# Nanobody edits at a flavodoxin loop

A proline on a long surface loop marked this site on a flavodoxin from the Terrabacteria group. Three aromatic side chains of the starting nanobody gathered around its ring, with charged target residues to either side. All structures and outcomes here were computed, and the verdicts reflect predicted interface quality rather than any measurement of affinity.

Target sequence: MNAIIVHSLSKHKRSLTIAKAFEGDVFEIKPAKTPPKWYPFQLLLYGFLTVSNKEVAYQPLDIDFKKYDHIILISPVWAGRVNAFMRTFLKEHVFHDKNVTIIGSCDGGYKHYFESFKGLIDGCNTIVDKQIYVKGVKQ

Starting nanobody, numbered sequentially along the chain: QVQLVESGGGLVQAGGSLRLSCAASGFIVSDKAMYWYRQAPGKEREWVAAIFRNDGTTEYADSVKGRFTISRDNAKNTVYLQMNSLKPEDTAVYYCYVVDNLDYWGQGTQVTVSA

Co-folded model of the target and the binder:
Amino acid sequence: MNAIIVHSLSKHKRSLTIAKAFEGDVFEIKPAKTPPKWYPFQLLLYGFLTVSNKEVAYQPLDIDFKKYDHIILISPVWAGRVNAFMRTFLKEHVFHDKNVTIIGSCDGGYKHYFESFKGLIDGCNTIVDKQIYVKGVKQ
Amino acid sequence: QVQLVESGGGLVQAGGSLRLSCAASGFIVSDKAMYWYRQAPGKEREWVAAIFRNDGTTEYADSVKGRFTISRDNAKNTVYLQMNSLKPEDTAVYYCYVVDNLDYWGQGTQVTVSA
Repeated sequence: MNAIIVHSLSKHKRSLTIAKAFEGDVFEIKPAKTPPKWYPFQLLLYGFLTVSNKEVAYQPLDIDFKKYDHIILISPVWAGRVNAFMRTFLKEHVFHDKNVTIIGSCDGGYKHYFESFKGLIDGCNTIVDKQIYVKGVKQ
Repeated sequence: QVQLVESGGGLVQAGGSLRLSCAASGFIVSDKAMYWYRQAPGKEREWVAAIFRNDGTTEYADSVKGRFTISRDNAKNTVYLQMNSLKPEDTAVYYCYVVDNLDYWGQGTQVTVSA
């Protein structure tokens, strides 16, 4: 059974749209603090938190990893890497012996996205797939 | 095993102050992000404050920023919430929260702010 762990703050909800293509239980990483309403400032803030390696508060998720054999991680690419929300989530949730699919959504740059998951997913898991969507189109 | 025990709640008049304590066991508080949440009667539980691991960076909900301060004492393995300039709207059960693979909540401590 699939656990789909998704973060999406974009106005168009691209990561959530990608999540709908998968069967399973969806767990959305939502900010605990209300995001800035002006979208360009929201992008600058979350880009800064990502590049400065800061942790972020997100709303509690009640995930029992024992129920799932496949973990699907879907999030926007910020500054070419894993964003602060997905990064904080993975530092707090250690799962073992799972198949893992990593999916990124971006408008262009994703050069270090998959590499930036190094050390965030325990070595007893298997990365079975890596997918990237550029402007909503799977590559 | 992870355990969180809150204390320091009570009845206070508007404009007053309280300090809540969250005694943690089963993990080291500086190794985890630690959170305060609150739940007013008939409302959903809402985030109040966080203190992050290592550098001790803090974040606050807009409704409490400037009035509340989250801190920790690593020697006592305890997290605090200093609440100043309390308002009746701050009346709630306050919960300490941590993620250590699973979500862990304390039992809560009541804060009542009278007009």

The proline was target P60, and its partners were nanobody Y37, Y97 and W105. The nanobody's Y35, W47 and F52 met target A57, while its R53 and D55 formed salt bridges with target E55 and K54. CDR3 reached target E92, H93 and V94. Each design was made from, and compared with, the best so far, called the parent.

## Design 1: L102R

With L102R in CDR3, predicted affinity rose. The leucine had only grazed target I63, whereas the arginine formed a salt bridge with target D62 and lay against D64. A long, polar side chain probably suited this acidic stretch better than a hydrophobic one with little to bury itself against. The edit was carried forward.

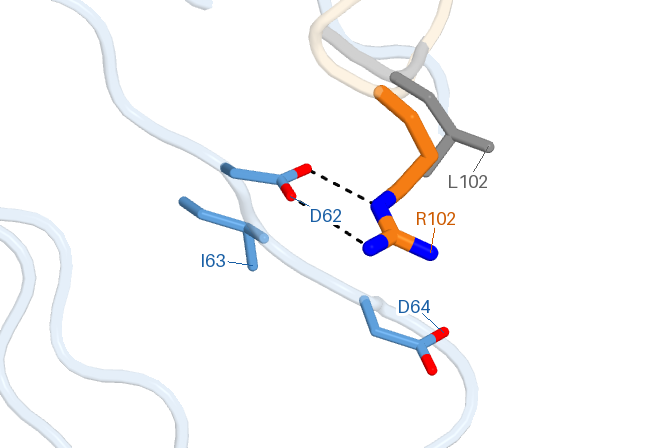
L102R beside target D62, I63 and D64, with the old side chain gray, the new one orange and target residues blue. Dashes in these pictures mark polar contacts in a single prediction; the text counts only contacts that most of the models share.

## Design 2: Y35I/N101S

Combining Y35I in CDR1 with N101S in CDR3 made the modelled interaction much weaker, and no reliable pose emerged. In the parent, Y35 had rested on target A57 and hydrogen-bonded to E92, while nanobody N101 had bonded to the backbone of target E92 and V94. Isoleucine cannot supply tyrosine's hydroxyl, but the two edits could not be judged separately. Both were dropped.

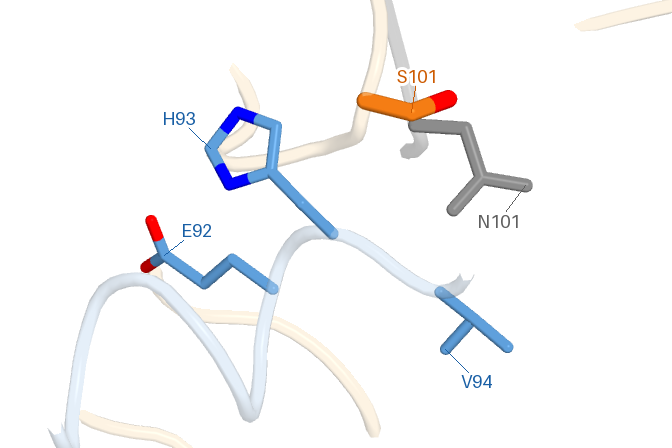
N101S, laid onto the parent's pose, with target E92, H93 and V94.

## Design 3: R53Y

The CDR2 edit R53Y was predicted to diminish binding. Arginine had held target E55 through a salt bridge and a backbone hydrogen bond; tyrosine leaned on target K91 instead. Nanobody D55 now sat near the like charge of target E55, and CDR3 lost its backbone bond to target E92 and its salt bridge to D62. Removing a positive charge from between acidic groups plausibly unsettled the interface. The parent was kept.

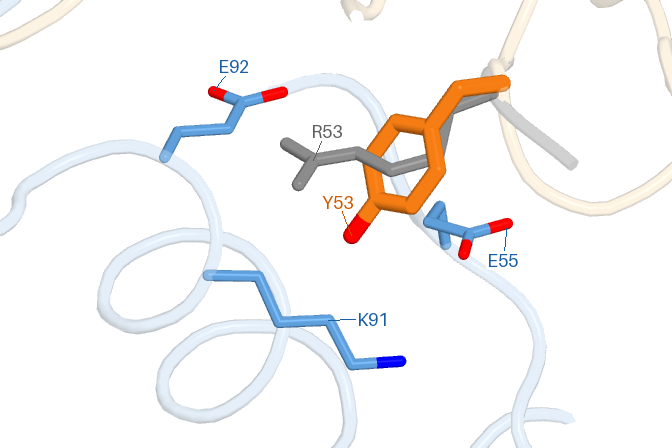
R53Y with target E55, K91 and E92.

## Design 4: D103I

D103I, in CDR3, strengthened the modelled interaction. The aspartate had pressed against target D62, placing two negative charges together. Isoleucine preserved the packing, and its backbone hydrogen-bonded to D62. Relief of repulsion was the likeliest reason for the gain, and this design became the parent.

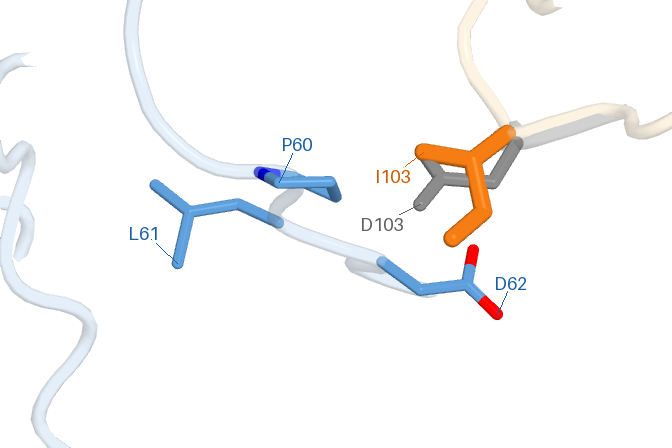
D103I with target P60, L61 and D62.

## Design 5: A33N/I103L

Predicted affinity rose with A33N in CDR1 and I103L in CDR3. Where alanine had scarcely reached target E92, asparagine hydrogen-bonded to both E55 and E92; its amide can donate to carboxylates without adding charge. Leucine kept the contacts with target D62 and also touched P60. Either edit could have helped, and both were carried forward.

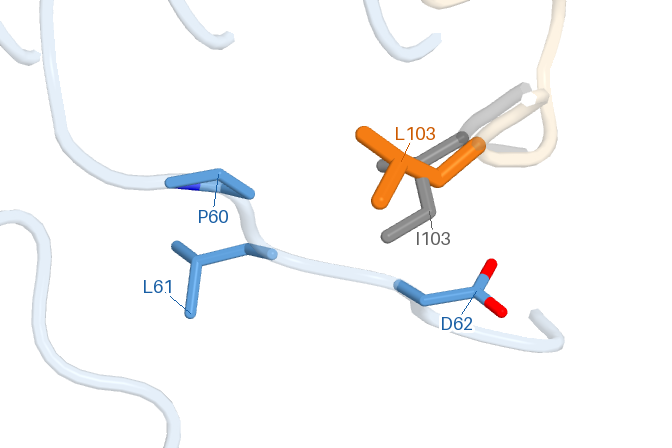
I103L with target P60, L61 and D62.

## Design 6: F52Y/R53Y

The CDR2 pair F52Y/R53Y was predicted to diminish binding sharply. Like the phenylalanine, Y52 lay over target E55 and V56, but it exchanged packing on A57 for a hydrogen bond to that residue's backbone. Y53 again gave up the salt bridge with target E55 for contact with K91. New contacts from nanobody Y35 and N54 did not compensate. The fall exceeded that of R53Y alone, hinting at a cost from the added hydroxyl, although the parents differed. Neither edit was retained.

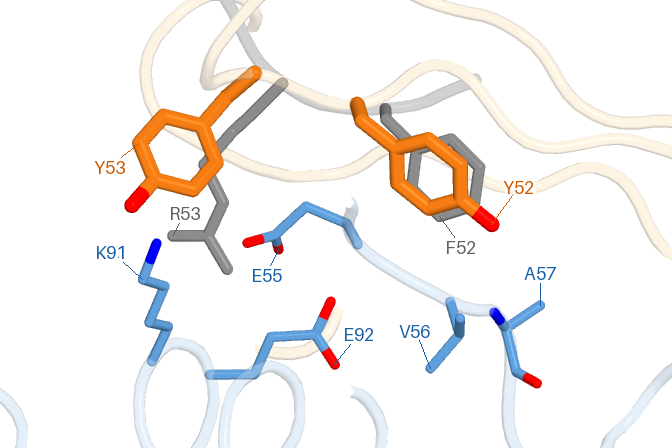
F52Y/R53Y with target E55, V56, A57, K91 and E92.

## Design 7: N54R

N54R, also in CDR2, left predicted affinity about the same. Neither asparagine nor arginine made a lasting contact with the target, so the added charge apparently had no partner to act on. The parent stood.

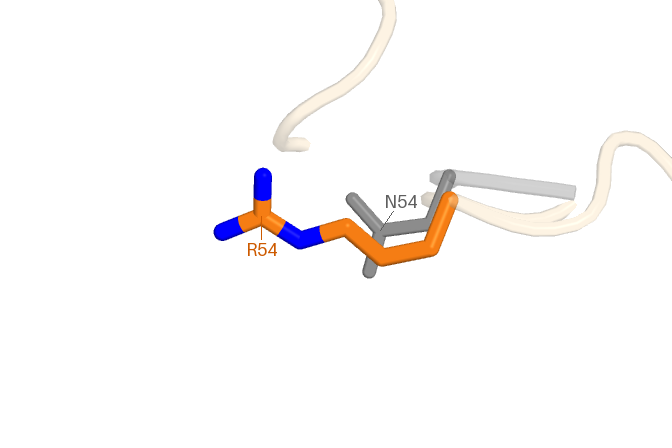
N54R, with no target residue close enough to be drawn.

## Design 8: F52G

The modelled interaction got weaker with F52G. The CDR2 phenylalanine had covered target E55, V56 and A57, and glycine held none of them. Nanobody E59 gained a hydrogen bond to the backbone of target A57, evidently too little to replace the ring's broad surface. F52 stayed.

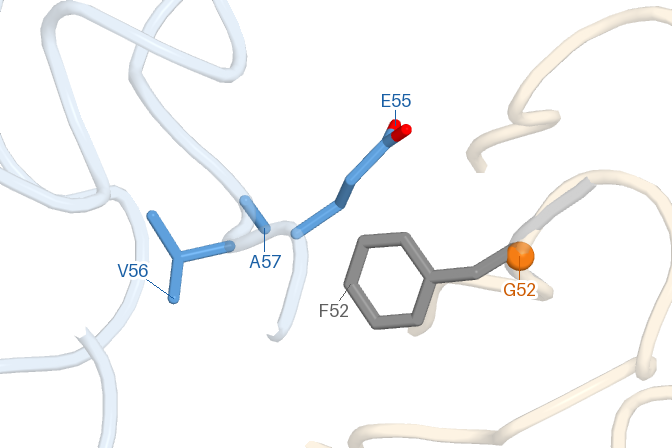
F52G with target E55, V56 and A57.

## Design 9: E59Y/Y97L

With E59Y in CDR2 and Y97L in CDR3, predicted affinity fell steeply. The glutamate had only brushed target K33 and A57, whereas tyrosine packed against A57 and bonded to the backbone of E55. L97 still met target P60, and CDR3 gained contacts with P60, I63 and F65. However, nanobody Y35 left target A57 and nanobody W105 left the proline. The new contacts seemed to come at the expense of established aromatic packing, though neither edit could be singled out. Both were discarded.

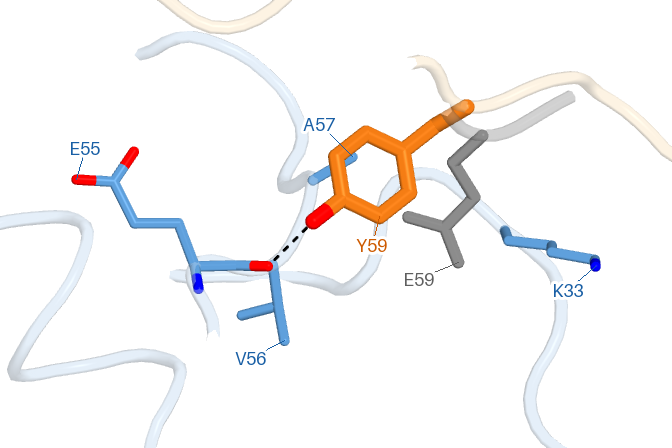
E59Y with target K33, E55, V56 and A57.

## Design 10: N33H/L103T

N33H in CDR1 with L103T in CDR3 weakened the modelled interaction. Histidine touched both target glutamates, E55 and E92, but hydrogen-bonded only to E55. Threonine added a hydrogen bond to target D62 and lost leucine's contact with P60. Although nanobody Y37 gained a bond to the backbone of target Y58, nanobody R53 lost its salt bridge and lay near the positive target K91. The bulkier histidine may have displaced that arginine, but it was not tested alone. The parent was kept.

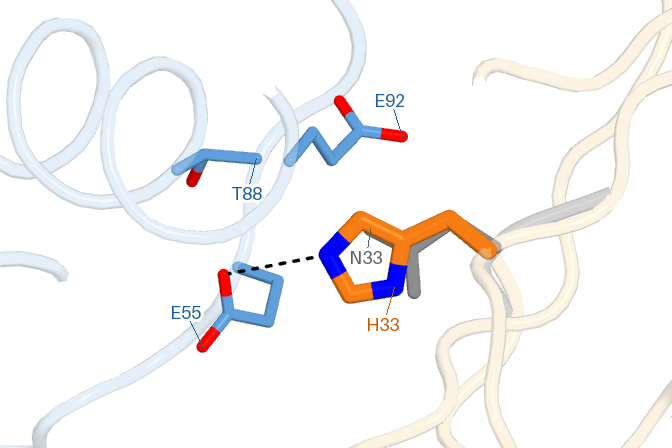
N33H with target E55, T88 and E92.

## Design 11: Y97W/N101G

Predicted affinity fell with the CDR3 pair Y97W/N101G. Tryptophan sat against target P60 as tyrosine had. In this parent, N101 only skimmed target I63 and E92 to V94, and glycine kept just the faint touch on I63. These small differences did not explain the decline, and the pair was dropped.

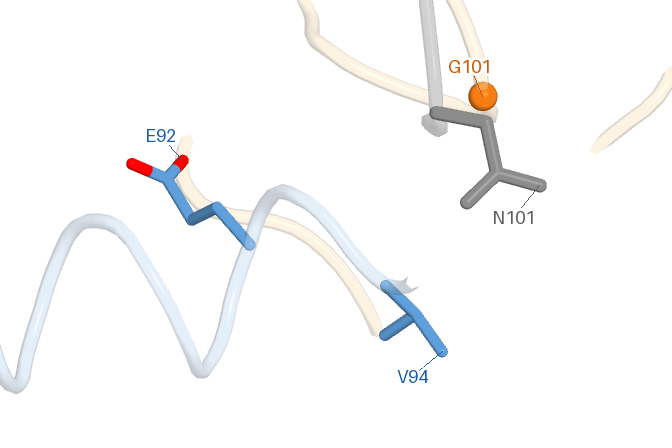
N101G with target E92 and V94.

## Design 12: N101G

On its own, N101G left the modelled interaction essentially unchanged. The asparagine's loose contacts dwindled as before, while nanobody Y35 gained packing on target E92 and nanobody R53 bonded to the backbone of target K91. The comparison pointed to Y97W as the liability in design 11, perhaps because the larger ring fitted less well around the proline. The parent remained.

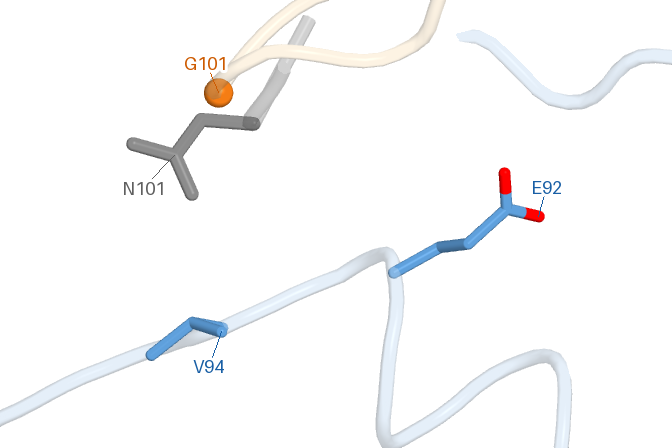
N101G alone, with target E92 and V94.

## Design 13: R102Y

R102Y in CDR3 was predicted neither to boost nor to diminish binding appreciably. Yet tyrosine made no stable target contact: the salt bridge to target D62 and the packing on D64 vanished, and nanobody L103 slipped off target P60. The contacts did not account for this tolerance. The salt bridge was apparently dispensable here, so the gain in design 1 may have owed something to removing a poorly buried leucine. R102 was retained.

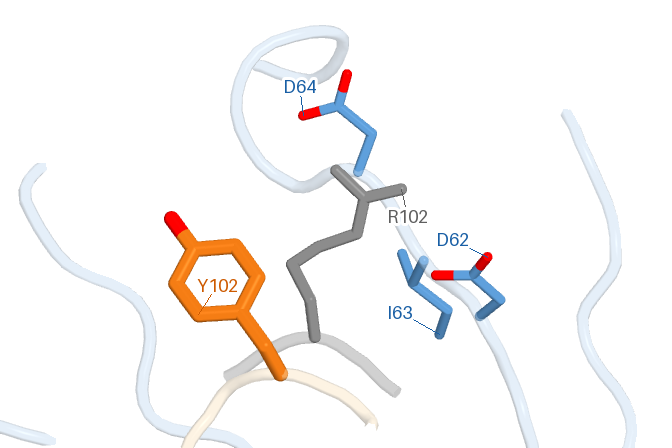
R102Y with target D62, I63 and D64.

## Design 14: R53Y

Repeated on the current parent, R53Y again lowered predicted affinity. Tyrosine traded the salt bridge with target E55 for packing on K91, and nanobody R102 lost contact with target D64. Nanobody N54 picked up contacts with target N53 and E55, without making up the difference. The same result in two backgrounds supported a real preference in the models for arginine, which stayed.

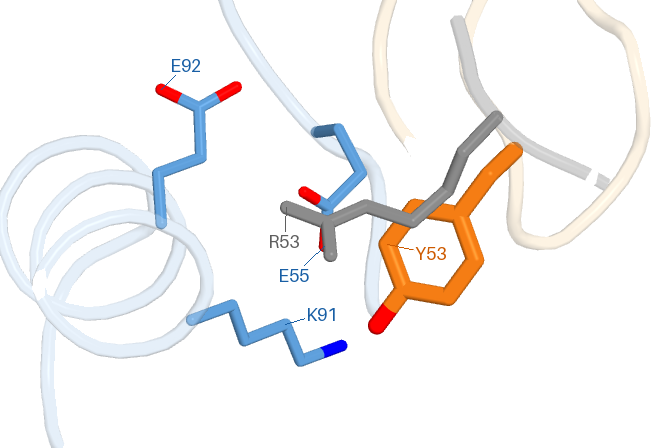
R53Y in the later parent, with target E55, K91 and E92.

## Design 15: N101T/L103I

The CDR3 pair N101T/L103I was predicted to boost binding. In place of asparagine's glancing contacts, T101 packed against target F65, bonded through its backbone to E92 and H93, and hydrogen-bonded to the backbone of V94. Threonine offers both a methyl group and a hydroxyl, plausibly a good match for an aromatic ring beside exposed backbone. I103 lay on target L61 and D62, without leucine's P60 contact or backbone bond, and nanobody F52 lost touch with target A57. The contacts suggested a role for threonine, but neither edit was isolated. Both were carried forward.

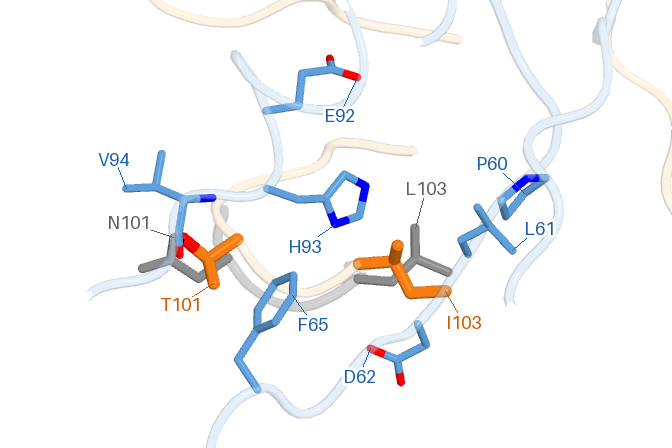
N101T/L103I with target P60, L61, D62, F65, E92, H93 and V94.

## Design 16: Y35A/I103F

Y35A in CDR1 with I103F in CDR3 made the modelled interaction far weaker, leaving no dependable pose. Alanine could not span target A57 and E92 as tyrosine had, and phenylalanine may have been too large for isoleucine's place against target L61 and D62. Both designs that replaced Y35 lost their pose, which cast suspicion on that change, though each carried a second edit. The parent was kept.

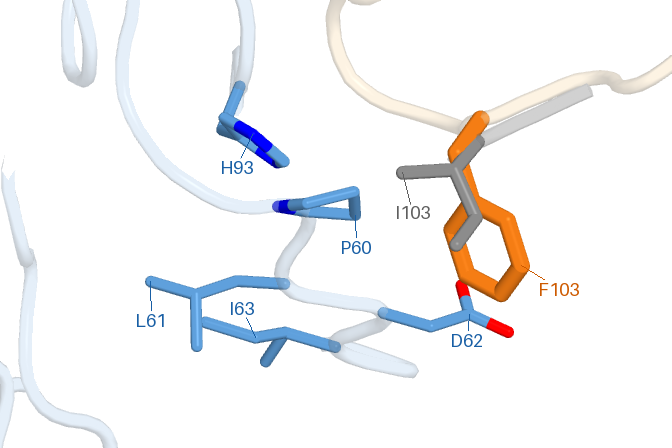
I103F, laid onto the parent's pose, with target P60, L61, D62, I63 and H93.

## The resulting nanobody

Design 15 was the best overall. It differed from the start by A33N/N101T/L102R/D103I, had a confidently modelled interface, and was predicted to bind far more strongly.

Final sequence: QVQLVESGGGLVQAGGSLRLSCAASGFIVSDKNMYWYRQAPGKEREWVAAIFRNDGTTEYADSVKGRFTISRDNAKNTVYLQMNSLKPEDTAVYYCYVVDTRIYWGQGTQVTVSA

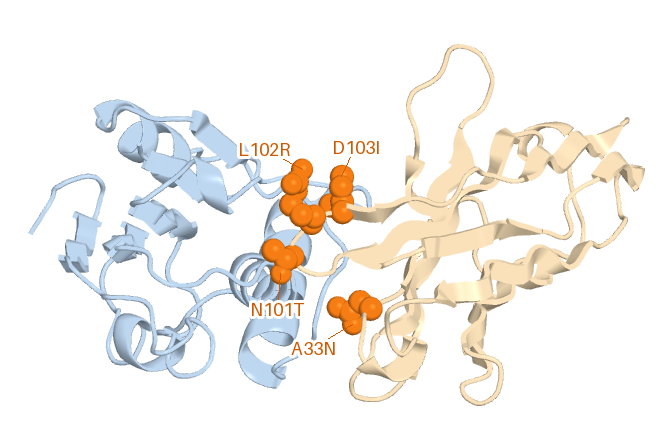
The final complex, with the target pale blue, the nanobody pale orange and side chains that differ from the start as orange spheres.

## What the target wanted from a binder

The predictions favored aromatic cover along the target loop: nanobody Y37, Y97 and W105 around target P60, nanobody Y35 and W47 on target A57, and nanobody F52 over target E55 and V56. Of these, Y37, W47 and W105 were never varied, so their importance rested on contacts alone.

The target's E55 and E92 were best met by hydrogen-bond donors, namely the nanobody's R53, N33 and Y35. In CDR3, the best design placed a small hydroxyl-bearing residue at 101, against target F65 and the E92 to V94 backbone, and an uncharged aliphatic residue at 103, beside target D62. Position 102 preferred arginine to leucine but also accepted tyrosine, and position 54 was indifferent to the one change tried.

The predictions argued against an acid at nanobody position 103, loss of the ring at 52, and tyrosine in place of R53. Less directly, they also disfavored tryptophan at 97 and any design that gave up Y35.